Designing a minibinder for a lipocalin-like protein from Algoriphagus

The target is a lipocalin-like protein from Algoriphagus, or possibly one domain of it: MIKRLCFALCVLILLGCSKKLSSNQVIGNWWSIEVDSTYSELYVNEHEWVVNHESYGPIKYEYILTNDSLFISDSRKGRMRNWEVVHNSKSTLVIRSNKEERKLYRLRLSPTYFEVIDDSLAFENFEEEFIRRYLDKSKKIEKCF

The starting minibinder is: MEIFDEDVRITLRFVEFGGGPIFSVTLLRKKNGRLTRKHASKRFDKFEEESLEYMEEMRDEFNKEDLSPELRERLNEAFEKLKKEFLEAV

Folding the sequences together gives this model.
Amino acid sequence: MIKRLCFALCVLILLGCSKKLSSNQVIGNWWSIEVDSTYSELYVNEHEWVVNHESYGPIKYEYILTNDSLFISDSRKGRMRNWEVVHNSKSTLVIRSNKEERKLYRLRLSPTYFEVIDDSLAFENFEEEFIRRYLDKSKKIEKCF
Amino acid sequence: MEIFDEDVRITLRFVEFGGGPIFSVTLLRKKNGRLTRKHASKRFDKFEEESLEYMEEMRDEFNKEDLSPELRERLNEAFEKLKKEFLEAV
């Protein structure tokens, strides 16, 4: 009993320190083409997983990463979706669940979403650049717009 | 469902995504070399009357946009088509 409590406390401390001190393999900016061919960008810091979808706009999710297990909370229902990180490199992140696999490509942004979200003018410019990337990567720029 | 002209692109979606039905309407506009996005979306527990009410609210809201008469007509036709598909699915 006591050994299990000490172990659990040590694990909680290590998780806290690991979250602050180590590079989280999912942190960064990413882009993805969804199964339905829609465009999304993902902005991930230590606490938030933000999905900026071409149609739905920015949606904030909470997440927990423990080793390679990635738990992403559906903010509407409090439902947590489980993923496994199966590949991580400088350019690519691949996550897999029981039913699907998603390939995410690193996106270099300056400024980032988190740097501009509270500055209306900077955010307008950020959104314009998002639209340009969306039209380019989804190959819609050539369709009369 | 997409409708567009030289300066405006509008996308309507009412599909299952991330744990339930979601309705969205997105308007992209090109003006004076700038691009902007106006969007609205709402997630529902199921396809139901509340979803239809939201669709009508967004139809009214997006009809306030500066659209050509032809594009406005196509927008309203798209809302009617989506409403019909919703009613037939229930």

Every structure and every effect on binding described here is a prediction model's best guess, and none has been measured.

What do F4Y, E6K and R9H do to the starting binder? By the model, they leave it about as likely to bind, so it remains the working design, on which each trial is built. Tyr4 keeps the old phenylalanine's contact with the target's Cys144 and also reaches Lys143. The binder's His9 meets Cys144 where arginine met Phe145, and its Lys6 only grazes both. Contacts with the target's tail are mostly reshuffled.

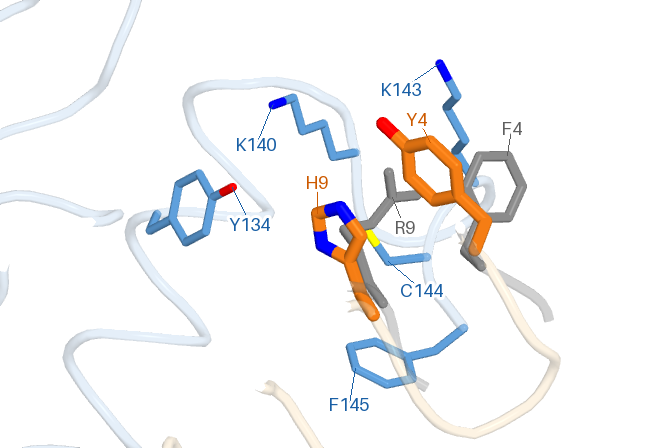
R9H and F4Y are shown with old side chains in gray, new ones in orange, and target residues, including Lys143, Cys144 and Phe145, in blue. The close-ups each come from a single predicted structure, whose polar contacts are dashed; the text goes by what most predictions agree on, which may be fewer bonds.

How does the binder fare with F4A, D7N and L28I? It is less likely to bind, the model says. Alanine is too short to keep much of Phe4's contact with the target's Cys144, a plausible cause. Loop residue Asn7 stays peripheral, while Ile28, in the third strand, meets the same target residues as leucine did: Ile131, Tyr134 and Phe145.

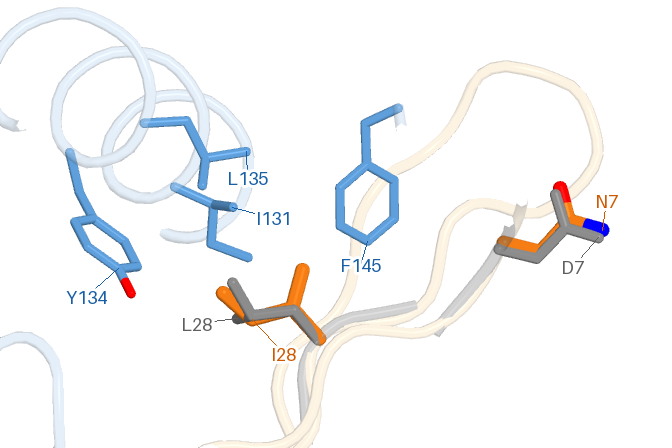
L28I and D7N are shown near the target's Ile131, Tyr134 and Phe145.

Suppose L28I comes with D5E and R34N instead? Binding becomes far less likely, and the model cannot place the binder reliably. In the working design, Asp5 is marginal, but Arg34, in the fourth strand, hydrogen-bonds to the target's Asn125 and forms a salt bridge with Glu128. Short, neutral asparagine cannot supply that charge pairing, which makes it the main suspect.

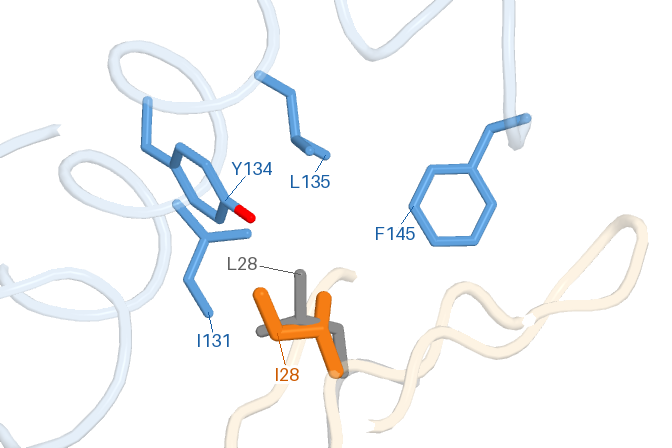
L28I is shown beside the target's Ile131, Tyr134, Leu135 and Phe145.

What follows from E2D and R34H? The model rates this variant less likely to bind. Asp2, a carbon shorter than glutamate, loses the salt bridge to the target's Lys140. His34 hydrogen-bonds to the target's Glu128, but the salt bridge there and the bond to Asn125 are gone. Either lost charge pair could be responsible.

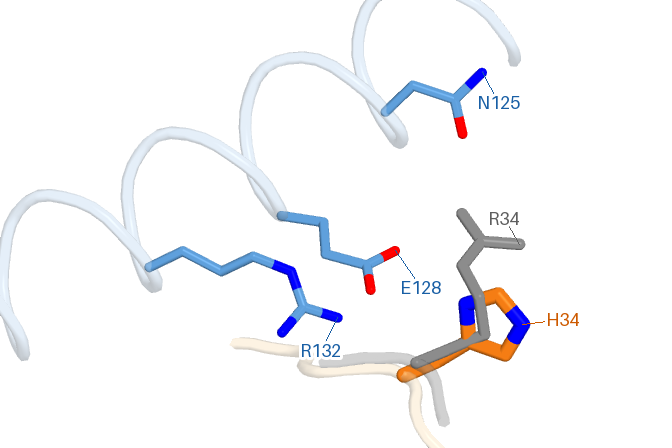
R34H is shown with the target's Asn125, Glu128 and Arg132.

And if the changes are F17Y, R34K and R43K? The predicted chance of binding falls. Tyr17, in the second strand, loses phenylalanine's contact with the target's Tyr56. Lys43 finds a salt bridge with the target's Asp74, but Lys34 merely lies against Glu128, without arginine's polar bonds. Position 34 may need arginine's broad, hydrogen-bonding tip as well as its charge.

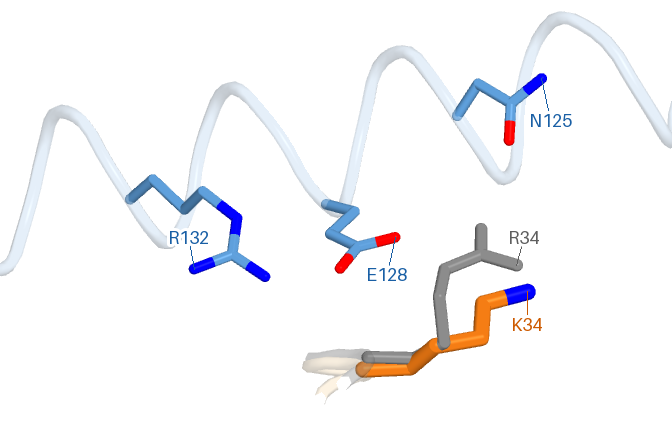
R34K is shown among the target's Asn125, Glu128 and Arg132.

Where do R13K, L28I and R43Q lead? They give a binder that is less likely to bind, by the model. Arg13, in the second strand, held the target's Asp36 and Tyr56, whereas lysine pairs with Glu54 instead. The binder's Ile28 and Arg9 both lose touch with the target's Phe145. Gln43 removes a positive charge from beside the target's Arg76, but any benefit is apparently outweighed.

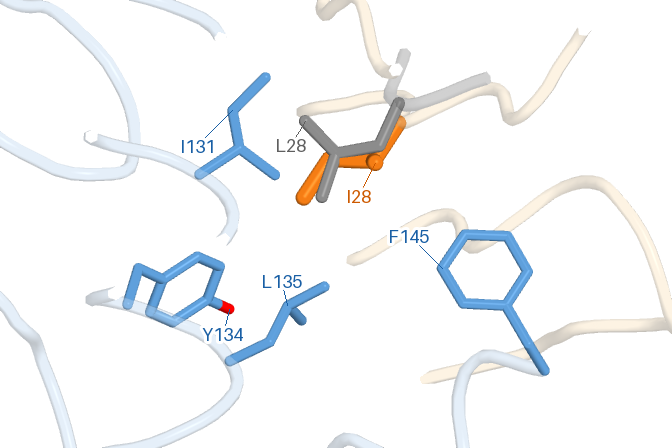
L28I appears with the target's Ile131, Tyr134 and Phe145.

What happens with E6M, T36Y and F44D? In the model, the result is less likely to bind. None of these positions had much contact with the target, and none gains much, so their own contacts explain little. The whole binder shifts, however: its Glu16 reaches the target's Tyr56, while its Glu2, Phe4 and Arg9 let go of the tail residues Lys140, Cys144 and Phe145.

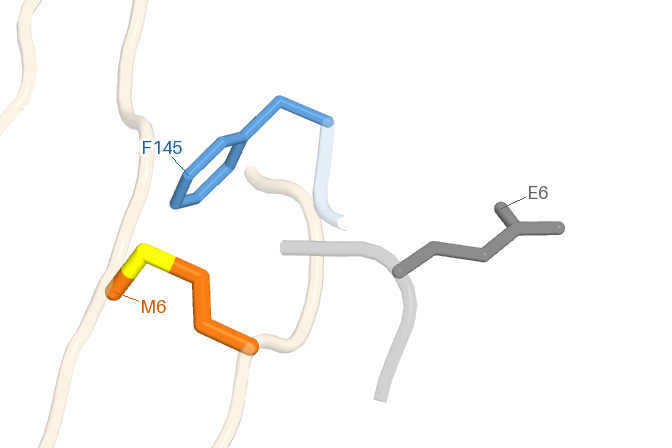
E6M is shown near the target's Phe145, with the old binder laid onto the new pose.

How about V8P, P21E and R37A? This combination is much less likely to bind, and no dependable complex is predicted. Arg37, in the fourth strand, hydrogen-bonds to the target's Asn52 and the backbone of His53 and Glu54, pairs with Glu127, and lies against Phe130 and Ile131. Alanine can do almost none of this. Positions 8 and 21 contribute little contact, though proline at 8 could also distort the second strand.

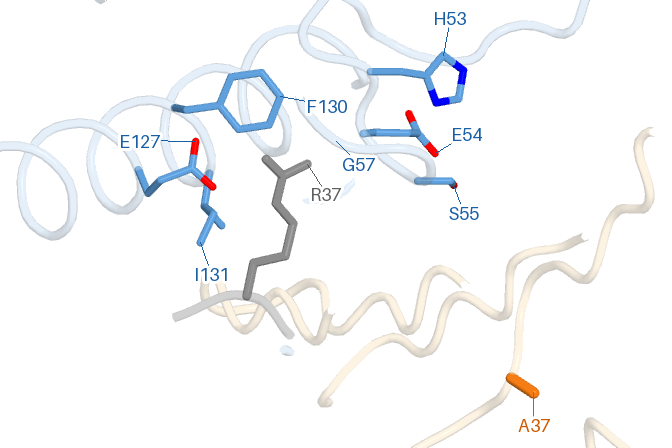
R37A is shown near the target's His53, Glu54, Glu127, Phe130 and Ile131, with the variant laid onto the earlier design's pose.

What comes of V15A, T26F and S41L? The modelled likelihood of binding drops sharply. Ala15 loses a faint contact with the target's Tyr56, which Leu41 still touches. Phe26, in the third strand, lies against the target's Glu54, Ser55 and Tyr134 but lacks threonine's hydrogen bond to the Ser55 backbone. The binder's Glu2, Phe4 and Arg9 also release the target's tail, perhaps because the added bulk props the surfaces apart.

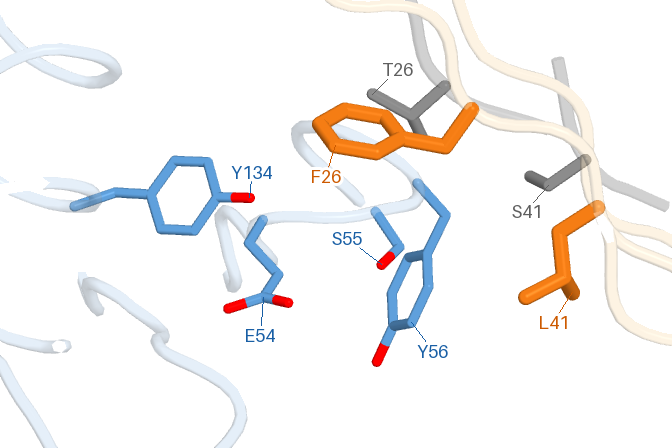
T26F and S41L are shown with the target's Glu54, Ser55, Tyr56 and Tyr134.

What does the model make of I22P, K30E and R37T? It finds binding far less likely and settles on no trustworthy arrangement. Threonine is too short and uncharged to reproduce Arg37's network. The binder's Ile22 and Lys30 had touched the target's Tyr56 and Phe145, respectively, and proline may disrupt the third strand, so the blame cannot be assigned to one change.

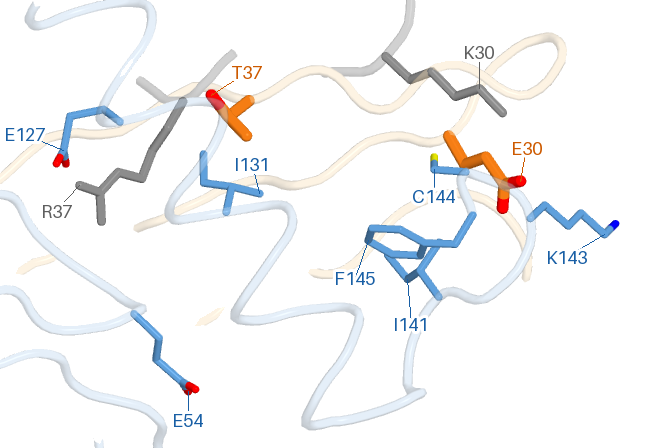
R37T and K30E are shown with target residues including Glu54, Glu127, Ile131 and Phe145.

How do F4N, I22M and K30W play out? The binder is predicted to be much less likely to bind. Polar Asn4 loses the target's Cys144, and Trp30 leans on Arg132 and Cys144 where lysine lay against Phe145. Met22 preserves the contact with the target's Tyr56, so the trouble probably lies at the tail.

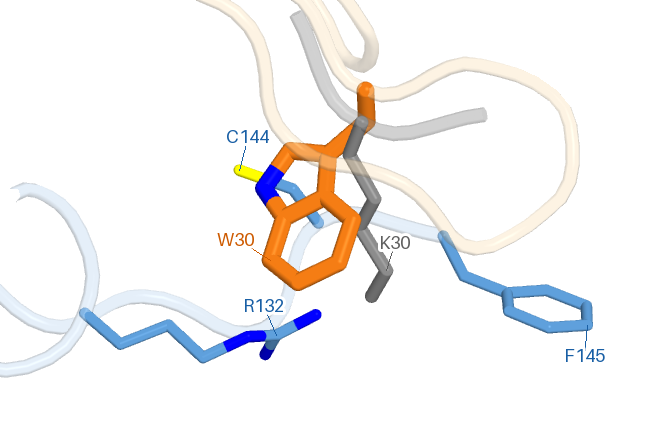
K30W is shown beside the target's Arg132, Cys144 and Phe145.

What is the effect of E2A, L28K and R43L? Binding is less likely, by the model, and the binder sits differently. Ala2 and Leu43 make no lasting contact. Lys28 keeps the target's Phe145 but leaves Ile131 and Tyr134, hydrogen-bonding to Ser37 instead. A charged side chain probably suits that hydrophobic patch poorly.

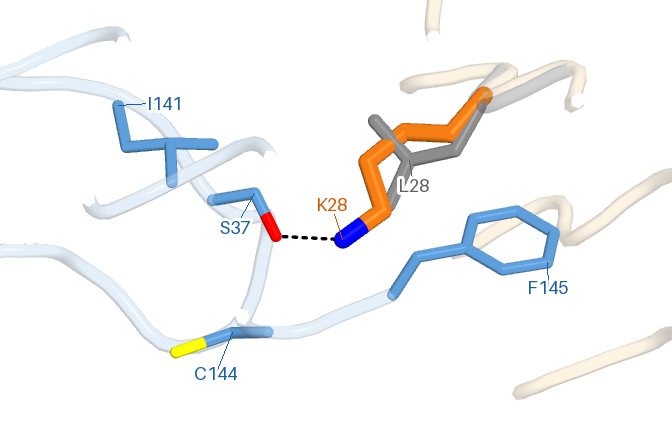
L28K is shown with the target's Ser37, Cys144 and Phe145, the old binder being laid onto the new pose.

What if the binder takes I22A and H39V? It is more likely to bind, according to the model, and becomes the working design. Ala22 gives up contact with the target's Tyr56, while Val39, in the fourth strand, takes up contact with that ring where histidine touched Gly57. The binder's Arg13 moves from the target's Asp36 to Thr38, Glu54 and Ser55. Smaller side chains may let this target loop settle better, and valine favors strands, but neither change is tested alone.

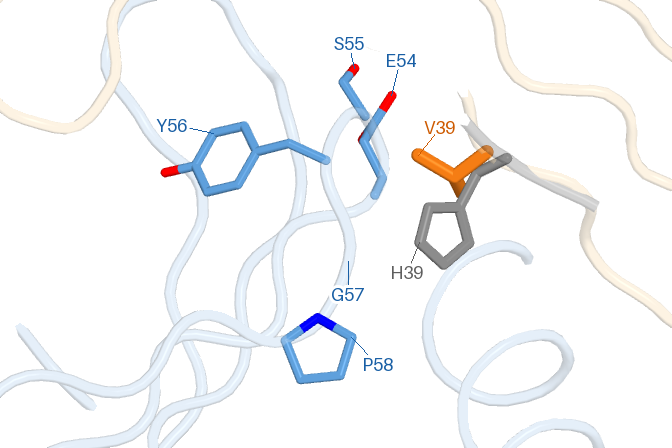
H39V is shown against the target's Glu54 to Pro58, including Tyr56 and Gly57.

On this new base, what do F4M, R13K and T26N do? They make binding less likely in the prediction. Met4 still touches the target's Cys144, and Asn26 keeps the hydrogen bond that threonine now makes to the Glu54 backbone. Lys13 holds the target's Ser55 but loses Thr38 and the Glu54 salt bridge. The binder's Glu2 and Ser24 also lose their partners, Lys140 and Ser55, so the cost may be spread out.

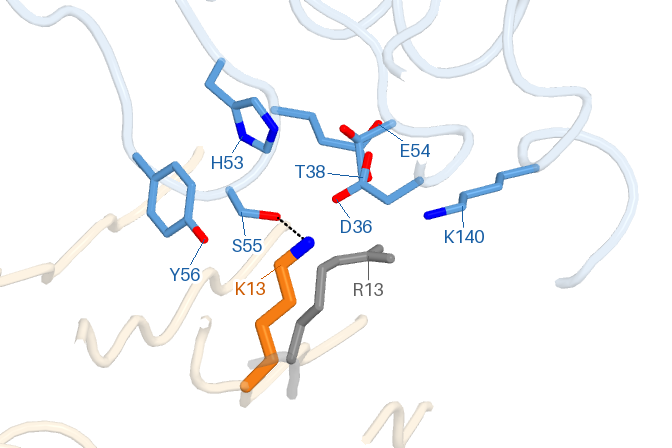
R13K is shown among target residues including Asp36, Thr38, Glu54 and Ser55.

How does the working design respond to F17L, S41M and R43Q? Its modelled chance of binding is about the same, and the changes are not kept. Leu17 and Met41 both maintain contact with the target's Tyr56. Gln43 hydrogen-bonds to the target's Arg76, whereas arginine sat near the like-charged Lys77. These positions seem to have some latitude, unless gains and losses cancel.

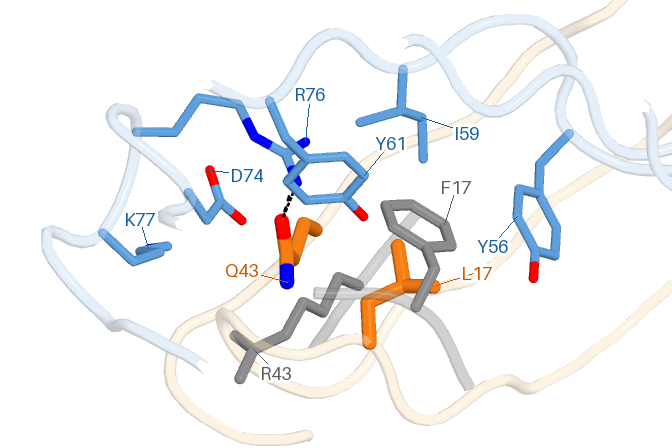
F17L and R43Q are shown with the target's Tyr56, Ile59, Arg76 and Lys77.

And when F17L is paired with R13H? The model judges the binder less likely to bind. Leu17 touches the target's Tyr56 and Ile59, but the shorter His13 only brushes Tyr56, giving up Thr38, Glu54 and Ser55. The binder's Thr26 also loses its hydrogen bond to the target's backbone. Since F17L was tolerated in the previous trial, R13H is the likelier cause.

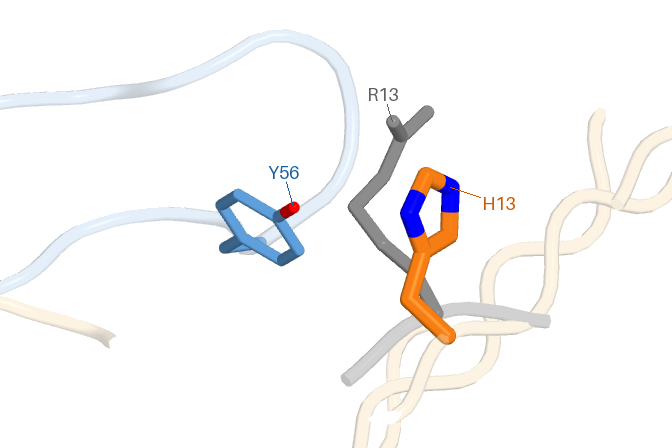
R13H is shown near the target's Tyr56, with the old binder laid onto the new pose.

What results from I3L, G20D and L28I? By the model, this variant is more likely to bind, and all three changes enter the working design. Leu3 stays off the interface, and Ile28 keeps leucine's hydrophobic partners. Asp20, in the third strand, forms salt bridges with the target's Lys77 and Arg79, where glycine made no contact. That charge match is the likeliest explanation, although it is not isolated. The gain comes even as the binder's Arg13 loses its bonds to the target's Glu54 and Ser55.

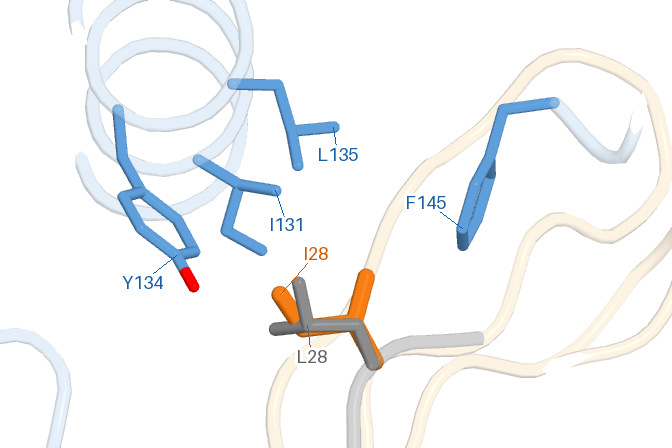
L28I is shown against the target's Ile131, Tyr134, Leu135 and Phe145.

Where do V8A, R9E and D45N leave the binder? It is far less likely to bind, the model predicts. Ala8 remains marginal, and Glu9 gains a hydrogen bond to the target's Tyr134 and a salt bridge with Lys140. Neutral Asn45, however, loses the salt bridge with the target's Lys77, and the binder's Gly33 loses its backbone hydrogen bond to Arg132. These losses may matter, but the contacts do not fully explain so large a drop.

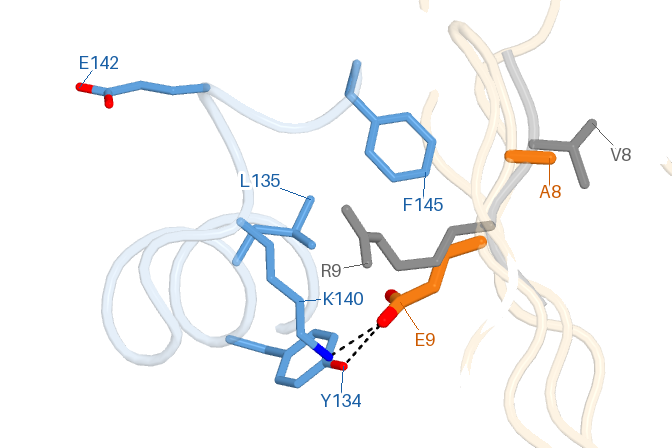
R9E and V8A are shown with target residues including Tyr134, Lys140 and Phe145.

The best design overall carries I3L, G20D, I22A, L28I and H39V. The model places it confidently and finds it far more likely to bind than the starting binder.

Its sequence is: MELFDEDVRITLRFVEFGGDPAFSVTLIRKKNGRLTRKVASKRFDKFEEESLEYMEEMRDEFNKEDLSPELRERLNEAFEKLKKEFLEAV

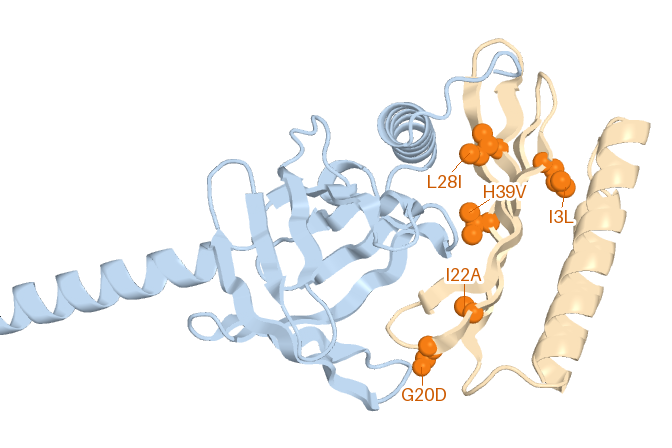
The final complex is shown with the target in pale blue, the binder in pale orange and side chains that differ from the start as orange spheres.

What does this target want from a binder? The predictions favor a sheet anchored by arginines at 34 and 37, which pair with Glu128 and Glu127 on the target's helix, with Arg37 also bonding to the stretch from Asn52 to Glu54. Between them, the binder's Leu35 joins leucine or isoleucine at 28 in covering the target's Ile131 and Phe145. The binder's Glu2, Phe4, Arg9 and Lys30 hold the target's tail, and position 4 seems to need a sizeable, largely hydrophobic side chain.

Around the target's Ser55 and Tyr56, the predictions favor compact binder residues, namely Ala22, Ser24, Thr26 and Val39, with phenylalanine or leucine at 17. Arginine is preferred at 13, even though its partners vary. Aspartates at 20 and 45 complement the target's basic patch at Lys77 and Arg79.

The predictions argue against replacing the arginines at 13, 34 and 37, putting a charge at 28, adding large aromatic rings at 26 or 30, or placing proline within the strands. Because every trial combines changes, these preferences are inferences, best supported where several variants agree.